The target is a bacterial four-helix bundle copper-binding protein.

Target sequence: MDHLQEMLRNQPHQPSAMAAIQRCIEACNDCAQACTSCADACLSEKDPGKLIYCIRLDLDCADLCAATGRIISRLTKPNRALTEGVLEACIIACGACADECREHAEMHAHCRICAEACDACAAACQSLLEAMQ

Starting nanobody, numbered sequentially along the chain: QVQLVESGGGLVRPGGSLRLSCAASGSISSFLTMGWYRQAPGKQRELVARILRSGATEYADSVKGRFTISRDNAKNAVYLQMNSLKPEDTAVYYCNAWEISEGLSKYWGQGTQVTVSS

Backbone model:
Amino acid sequence: MDHLQEMLRNQPHQPSAMAAIQRCIEACNDCAQACTSCADACLSEKDPGKLIYCIRLDLDCADLCAATGRIISRLTKPNRALTEGVLEACIIACGACADECREHAEMHAHCRICAEACDACAAACQSLLEAMQ
Amino acid sequence: QVQLVESGGGLVRPGGSLRLSCAASGSISSFLTMGWYRQAPGKQRELVARILRSGATEYADSVKGRFTISRDNAKNAVYLQMNSLKPEDTAVYYCNAWEISEGLSKYWGQGTQVTVSS
């Protein structure tokens, strides 16, 4: 079930970058969920003390991705500077989280999965920034 | 500052193949994305192929099945294998990389010309 595509298709305002917008919203939602789950999974490991920084970056990235997905869903009177700033911040958060999760990926599958979601989200944000130029 | 240098461009007949190389002046293992873009005369620069740190790849619809992007971290290089070339593929091809260090850094190469002509 994917109400996002149906909602975007029926918006009164149709920006030219809609395909890049949709991909970015999807990736942000996926990454926010992956990071949320990864942080919680880290807490459930035998030695969560070795995962504290991963947890912290997961939480930051989840928050940035959730906010970004919601902001770019709003098509009316977009603030270009705000949109570009939040996309760049999201890329930075995704990159930092993926770097830290990758350090634990061989021992913890949830860290590998989260790093992959973060990389995909950063790439979707990059594509949207490029489409706005 | 990382420098990107493209090579491997040239003139080729339709249906032919070329392999583009992008050599980086430093390690590429930590780059967020690396990719190939192209710009034909009078057109906007467009994404051709992108490779993520995870190894996942993305392609423009116009090149799917014909082009393959790959990376070699030991050689600090990214490649674009271009098969079944068409006149529409004629463009300057640019290597691009995005890196997070003390901020978001974006690098572009100088470009290499690919001409597909009879």

All structures and binding outcomes here are predictions drawn from modeled interfaces, not measurements.

The first candidate carried p.Ser54Asp in the nanobody's CDR2, where the serine's backbone had hydrogen-bonded to target Asp119. It ranked about level with the starting design, which remained the incumbent. The new aspartate sat near the like charge of Asp119, and binder Glu58 lost its salt bridge to target Arg23. Both changes look unfavorable, so the contacts do not explain the tie.

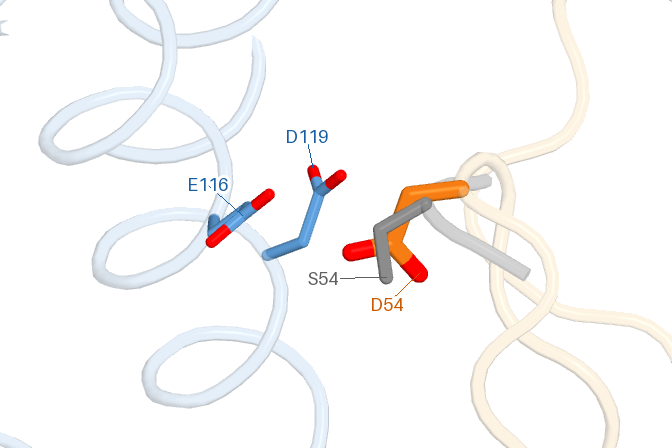
The p.Ser54Asp site beside target Glu116 and Asp119, with the old side chain gray, the new one orange and target residues blue. Each close-up shows one of several predicted models, with close polar atoms joined by dashes; a bond that most other predictions lack is treated as absent in the text.

The mutation p.Leu52Ala shortened a CDR2 side chain that had packed against target Asp119 and Ala123. Computed binding went down. Ala52 made no lasting contact, although binder Arg50 gained packing on target Gln126 and binder Glu58 a hydrogen bond to target Ser127. A small target residue such as Ala123 probably needs a longer partner to cover it.

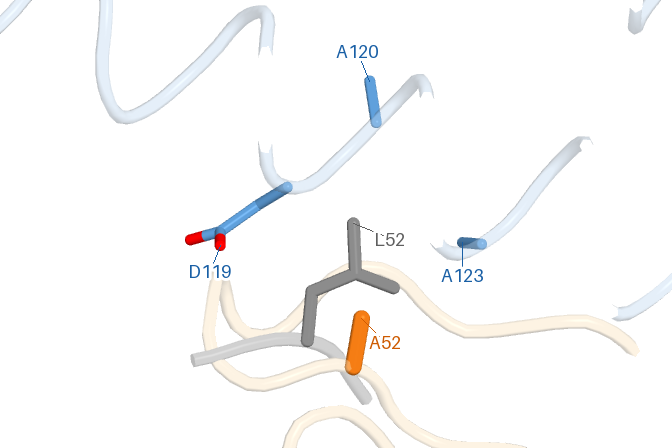
Close-up of p.Leu52Ala with target Asp119, Ala120 and Ala123.

In CDR3, p.Leu104Asp replaced a leucine that had rested on target Glu88 and Ile91. This candidate scored below the incumbent. Asp104 did not engage the target, and the nanobody shifted, with its Leu32 moving from target Ala122 to Asp119 and its Thr33 and Glu58 losing their polar contacts. A carboxylate is likely a poor match for a hydrophobic patch bordered by a glutamate.

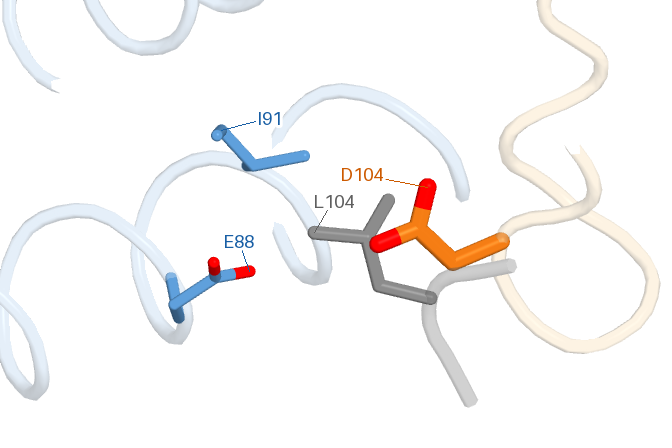
Target Glu88 and Ile91 around p.Leu104Asp.

One candidate combined p.Leu32Phe in CDR1 with p.Ser54Tyr. The leucine had packed on target Ala122, and the serine had made the backbone hydrogen bond to target Asp119. The pair was predicted to destabilize the complex. Phe32 touched target Ile91 as well as Ala122, while Tyr54 lay against target Arg102 and Asp119 without the hydrogen bond. That lost bond may have mattered, but the two effects could not be separated.

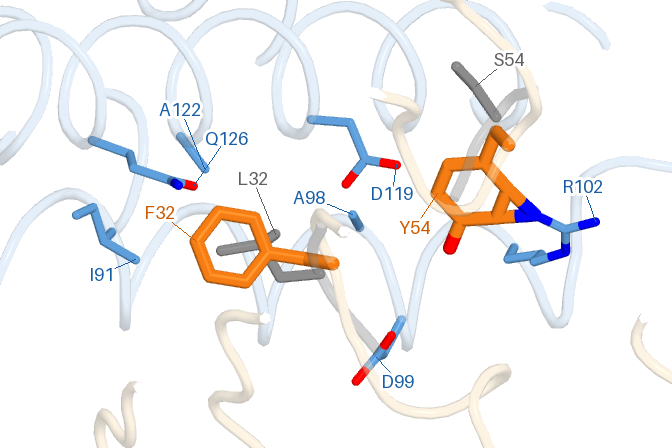
The mutations p.Leu32Phe and p.Ser54Tyr among target residues including Ile91, Arg102, Asp119 and Ala122.

Next, p.Ser54Asn was paired with p.Asn96Thr, changing the residue bonded to target Asp119 and a CDR3 asparagine that only grazed target Gln126. The candidate ranked far worse. Its model did not settle on a reliable binding position, leaving no contacts to interpret and no way to assign the loss to either mutation.

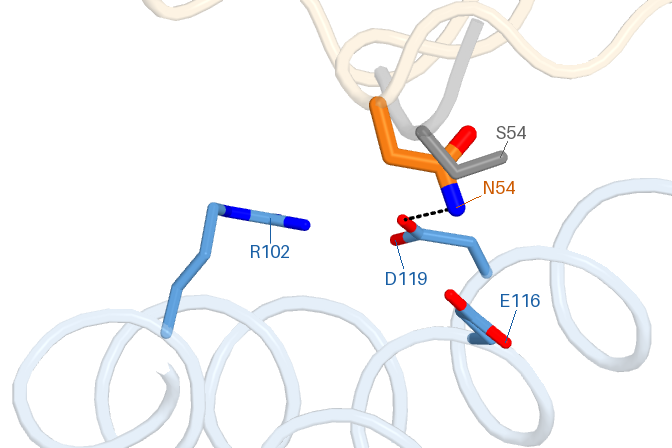
The p.Ser54Asn site with target Arg102, Glu116 and Asp119.

The mutations p.Ile28Val and p.Leu104Ile came together. Ile28 in CDR1 had no regular contact with the target, while Leu104 had packed on target Glu88 and Ile91. This candidate scored above the starting design and became the incumbent, carrying both mutations forward. Val28 also stayed off the target, but Ile104 added target Ile92 to its partners. Binder Trp98 left target Ile91, and binder Lys106 lost its salt bridge to target Glu88. A better fit of the branched isoleucine is plausible, though an indirect effect of Val28 cannot be excluded.

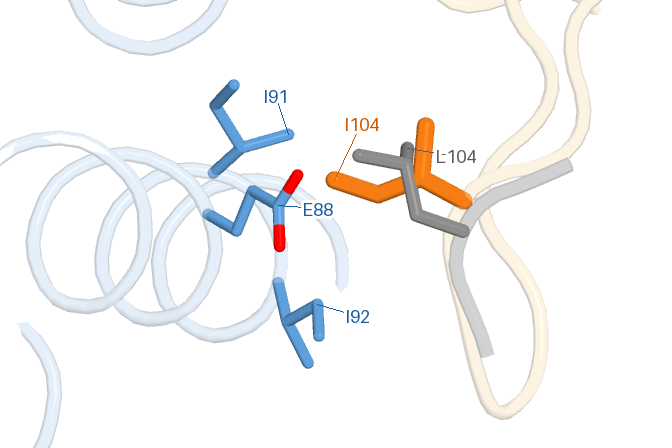
Close-up of p.Leu104Ile with target Glu88, Ile91 and Ile92.

With p.Arg50Tyr, CDR2 gave up an arginine that had hydrogen-bonded to target Ser127 and formed a salt bridge with target Glu130. Computed binding fell sharply. Tyr50 packed on target Ala123 and Ser127, and binder Tyr37 lost its hydrogen bond to Glu130. Binder Lys106 formed its own salt bridge to that glutamate, but this apparently could not replace the polar network around the arginine.

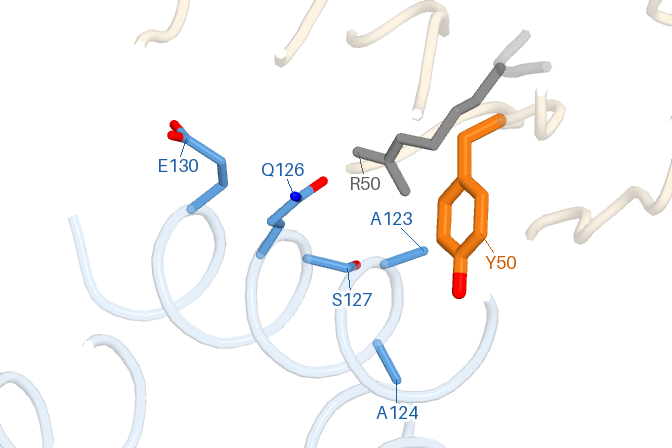
Target Ala123, Gln126, Ser127 and Glu130 around p.Arg50Tyr.

The mutation p.Ile104Met exchanged the side chain covering target Glu88, Ile91 and Ile92 for an unbranched one. It scored far below the incumbent. Met104 touched only Glu88 and Ile91, and binder Thr33 and Trp98 lost packing on target Gln126 and Leu129, respectively. Methionine is hydrophobic but flexible, and it may have braced CDR3 less firmly than isoleucine.

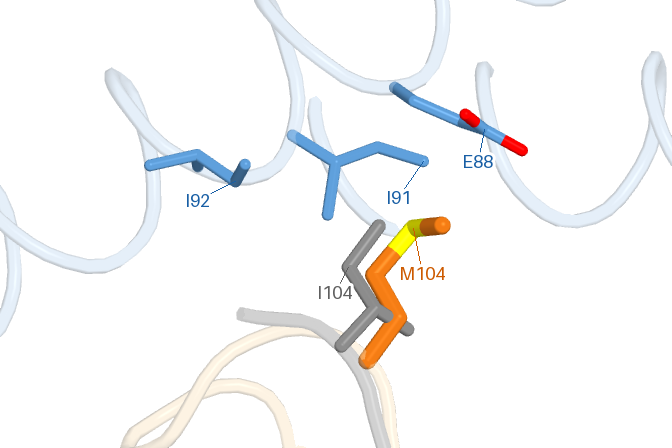
The p.Ile104Met site facing target Glu88, Ile91 and Ile92.

Back in CDR2, p.Arg53Lys altered a residue that had formed salt bridges with target Asp99 and Asp119 while lying near the positive charge of target Arg102. It was predicted to stabilize the complex, and Lys53 joined the incumbent. The lysine kept the Asp99 bridge, gave up the one to Asp119 and packed against Arg102. Binder Ser54 packed on Asp119 and regained its backbone hydrogen bond, absent from the previous incumbent, while binder Ile100 reached target Ile92. The smaller charged group perhaps let the loop sit more snugly.

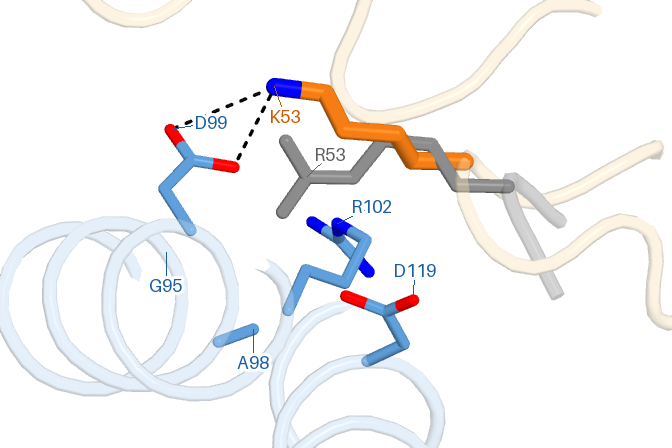
Close-up of p.Arg53Lys with target residues including Asp99, Arg102 and Asp119.

The mutation p.Arg50Leu removed the arginine's links to target Ser127 and Glu130, on a background where it also packed on target Gln126. The candidate ranked far worse than the incumbent. Leu50 lay against target Ala123 and Gln126, and binder Ser54 came away from target Asp119. As with tyrosine, packing seemed unable to substitute for a long, positively charged hydrogen-bond donor.

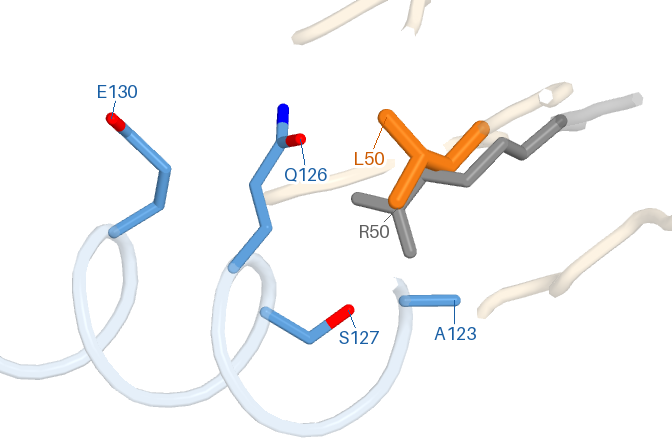
Target Ala123, Gln126, Ser127 and Glu130 surrounding p.Arg50Leu.

Two basic CDR2 residues changed at once in p.Arg50His and p.Lys53Tyr. Arg50 had engaged target Gln126, Ser127 and Glu130, and Lys53 had engaged target Asp99 and Arg102. Computed binding dropped steeply, and no dependable docking arrangement emerged. Histidine is short and mostly neutral, and tyrosine is uncharged, so both salt bridges were presumably lost, although each mutation's share is unknown.

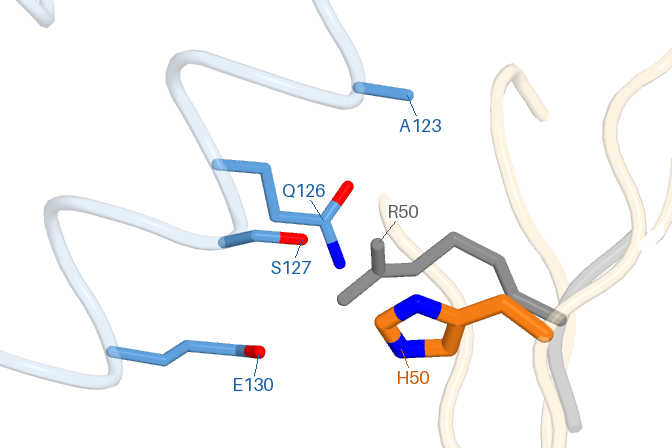
The p.Arg50His site with target Ala123, Gln126, Ser127 and Glu130.

Then p.Ser54Tyr appeared alone, replacing a serine that both packed on target Asp119 and bonded to it through the backbone. It scored below the incumbent. Tyr54 left Asp119, hydrogen-bonded to target Asp99 and packed on Asp99 and Arg102. Binder Lys53 moved away from target Arg102, and binder Leu32 from target Ala122. The ring probably competed with Lys53 for space while costing the loop its backbone anchor.

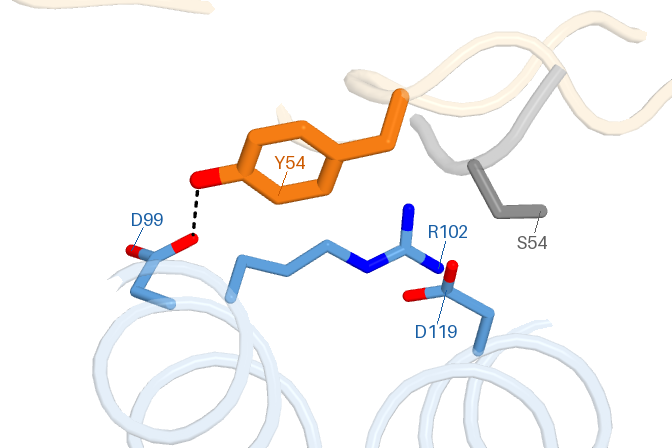
Close-up of p.Ser54Tyr with target Asp99, Arg102 and Asp119.

In CDR1, p.Leu32Thr put a shorter, polar side chain where leucine had covered target Ala122. This was predicted to destabilize the complex greatly. Thr32 had no persistent partner, and binder Thr33 and Ser54 lost packing on target Gln126 and Asp119, respectively. Leucine's nonpolar reach appeared to help seat the neighboring contacts too.

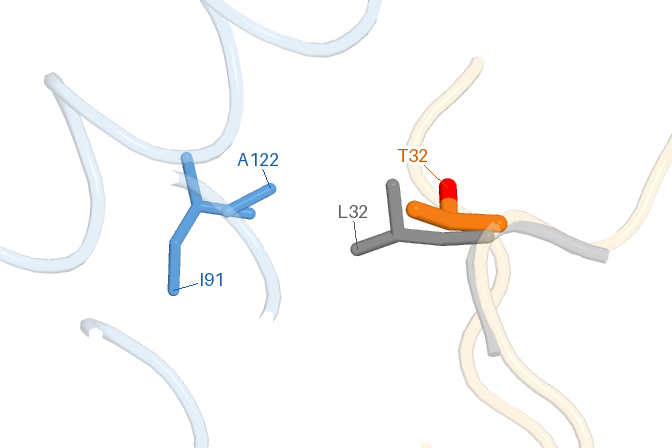
Target Ile91 and Ala122 beside p.Leu32Thr.

Another candidate joined p.Leu32Phe to the reversion p.Ile104Leu. Leu32 had rested on target Ala122, and Ile104 on target Glu88, Ile91 and Ile92. It ranked worse. Both new residues kept those partners, and the contacts of binder Trp98 with target Ile91 and binder Lys106 with target Glu88 returned, but binder Ser54 lost hold of target Asp119. Altered side-chain shapes may have unsettled CDR2, though neither mutation was isolated.

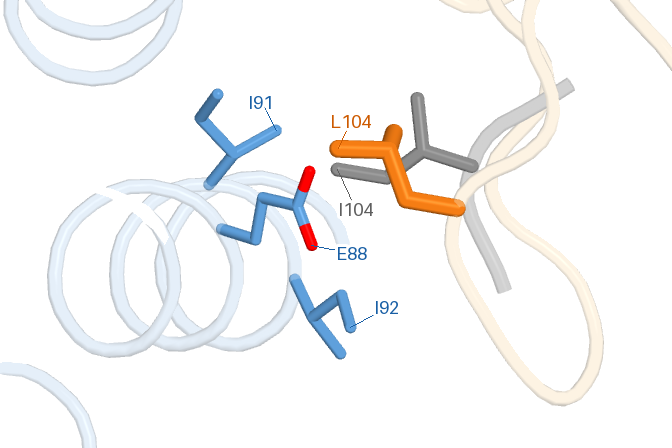
The p.Ile104Leu site with target Glu88, Ile91 and Ile92.

The mutation p.Ile104Met recurred, now alongside Lys53, again replacing the isoleucine on target Glu88, Ile91 and Ile92. Computed binding went down by a wide margin. This time methionine touched the same residues, yet binder Ser54 detached from target Asp119, and binder Trp98 traded target Glu130 for Ile91. Reaching Ile92 was therefore not sufficient, and the shape and stiffness of the side chain probably mattered more.

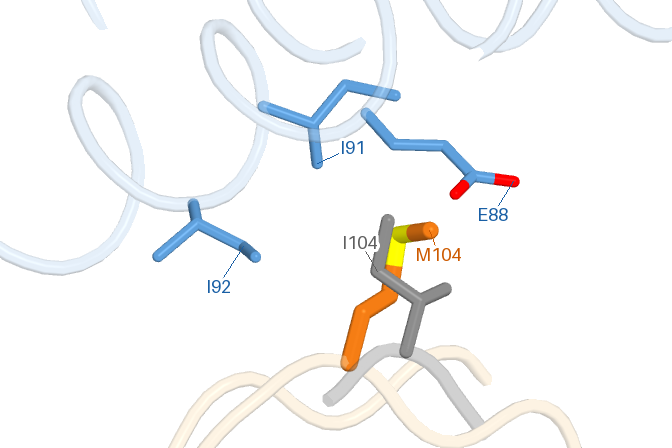
Close-up of p.Ile104Met against target Glu88, Ile91 and Ile92.

With p.Ser54Gly, the side chain was removed from the residue that had packed on and hydrogen-bonded to target Asp119. The candidate scored above the incumbent and replaced it. Gly54 kept the backbone hydrogen bond, which needs no side chain, and binder Lys53 gained packing on target Asp99. Glycine's conformational freedom may have let the CDR2 turn fit the helix more comfortably.

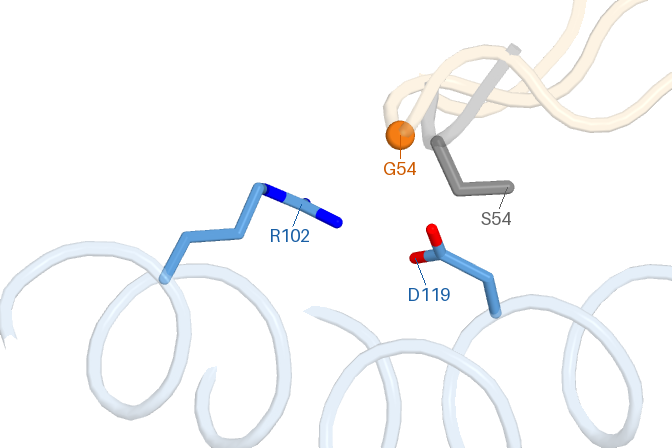
Target Arg102 and Asp119 near p.Ser54Gly.

Two CDR3 mutations, p.Ile100Val and p.Ser105Glu, followed. Ile100 had packed on target Ile91 and Ile92, whereas Ser105 had no stable contact. Together they ranked worse than the incumbent. Val100 retained only Ile92, and Glu105 found no partner. Reduced hydrophobic cover and an added negative charge facing an acidic target surface were both possible causes.

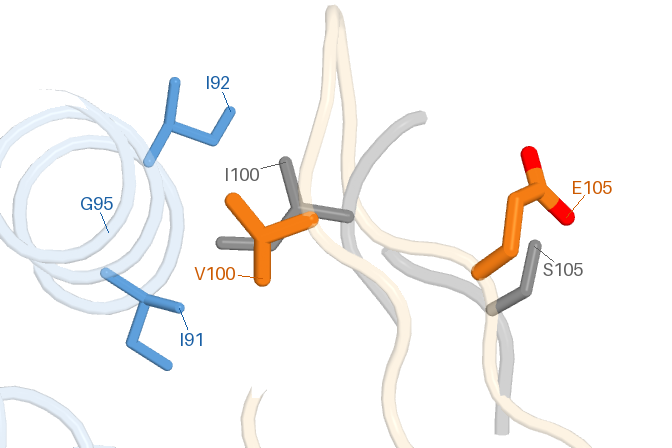
The mutations p.Ile100Val and p.Ser105Glu with target Ile91, Ile92 and Gly95.

On its own, p.Ile100Val trimmed the same isoleucine lying on target Ile91 and Ile92. Computed binding was essentially unchanged, and the incumbent stayed. Val100 again touched only Ile92, so the Ile91 contact seemed dispensable. This pointed to Glu105, alone or in combination with valine, as the source of the preceding loss, although no direct contact explained it.

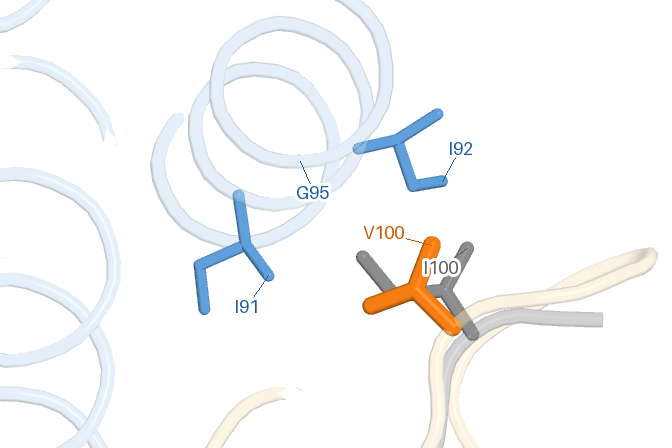
Close-up of p.Ile100Val with target Ile91, Ile92 and Gly95.

The best design overall carried p.Ile28Val, p.Arg53Lys, p.Ser54Gly and p.Leu104Ile. It ranked far better than the starting nanobody, and its interface was predicted with confidence.

Final sequence: QVQLVESGGGLVRPGGSLRLSCAASGSVSSFLTMGWYRQAPGKQRELVARILKGGATEYADSVKGRFTISRDNAKNAVYLQMNSLKPEDTAVYYCNAWEISEGISKYWGQGTQVTVSS

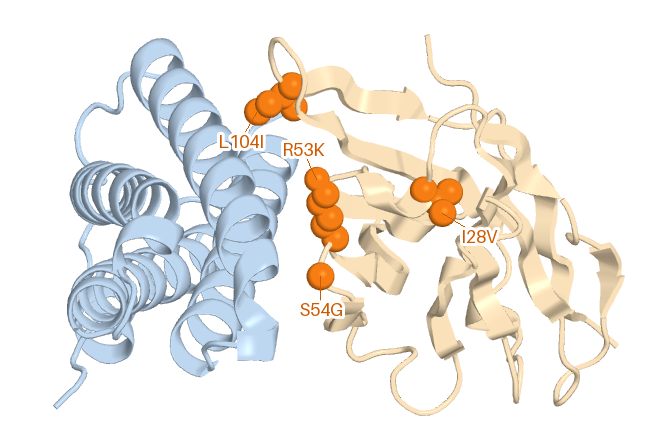
The whole final complex, with the target pale blue, the binder pale orange and side chains that differ from the start as orange spheres.

For this helical face, the predictions favor charged anchors combined with well-fitted aliphatic packing. They prefer arginine at binder position 50, reaching target Ser127 and Glu130, and lysine at 53, paired with target Asp99. Glycine suits position 54, where the backbone holds target Asp119. Leucines at binder 32 and 52 cover target Ala122 and Ala123. The patch around target Ile91 and Ile92 is best served by isoleucine at 104 and either isoleucine or valine at 100. Binder Thr33, Tyr37 and Trp98 around target Gln126, Leu129 and Glu130, and binder Glu58 opposite target Arg23, complete the modeled interface but were never varied.

The predictions disfavor uncharged replacements at binder position 50, shortened side chains at 32 or 52, tyrosine at 54, and aspartate or methionine at 104. More tentatively, since they appeared only with other mutations, phenylalanine at 32 and glutamate at 105 also look best avoided.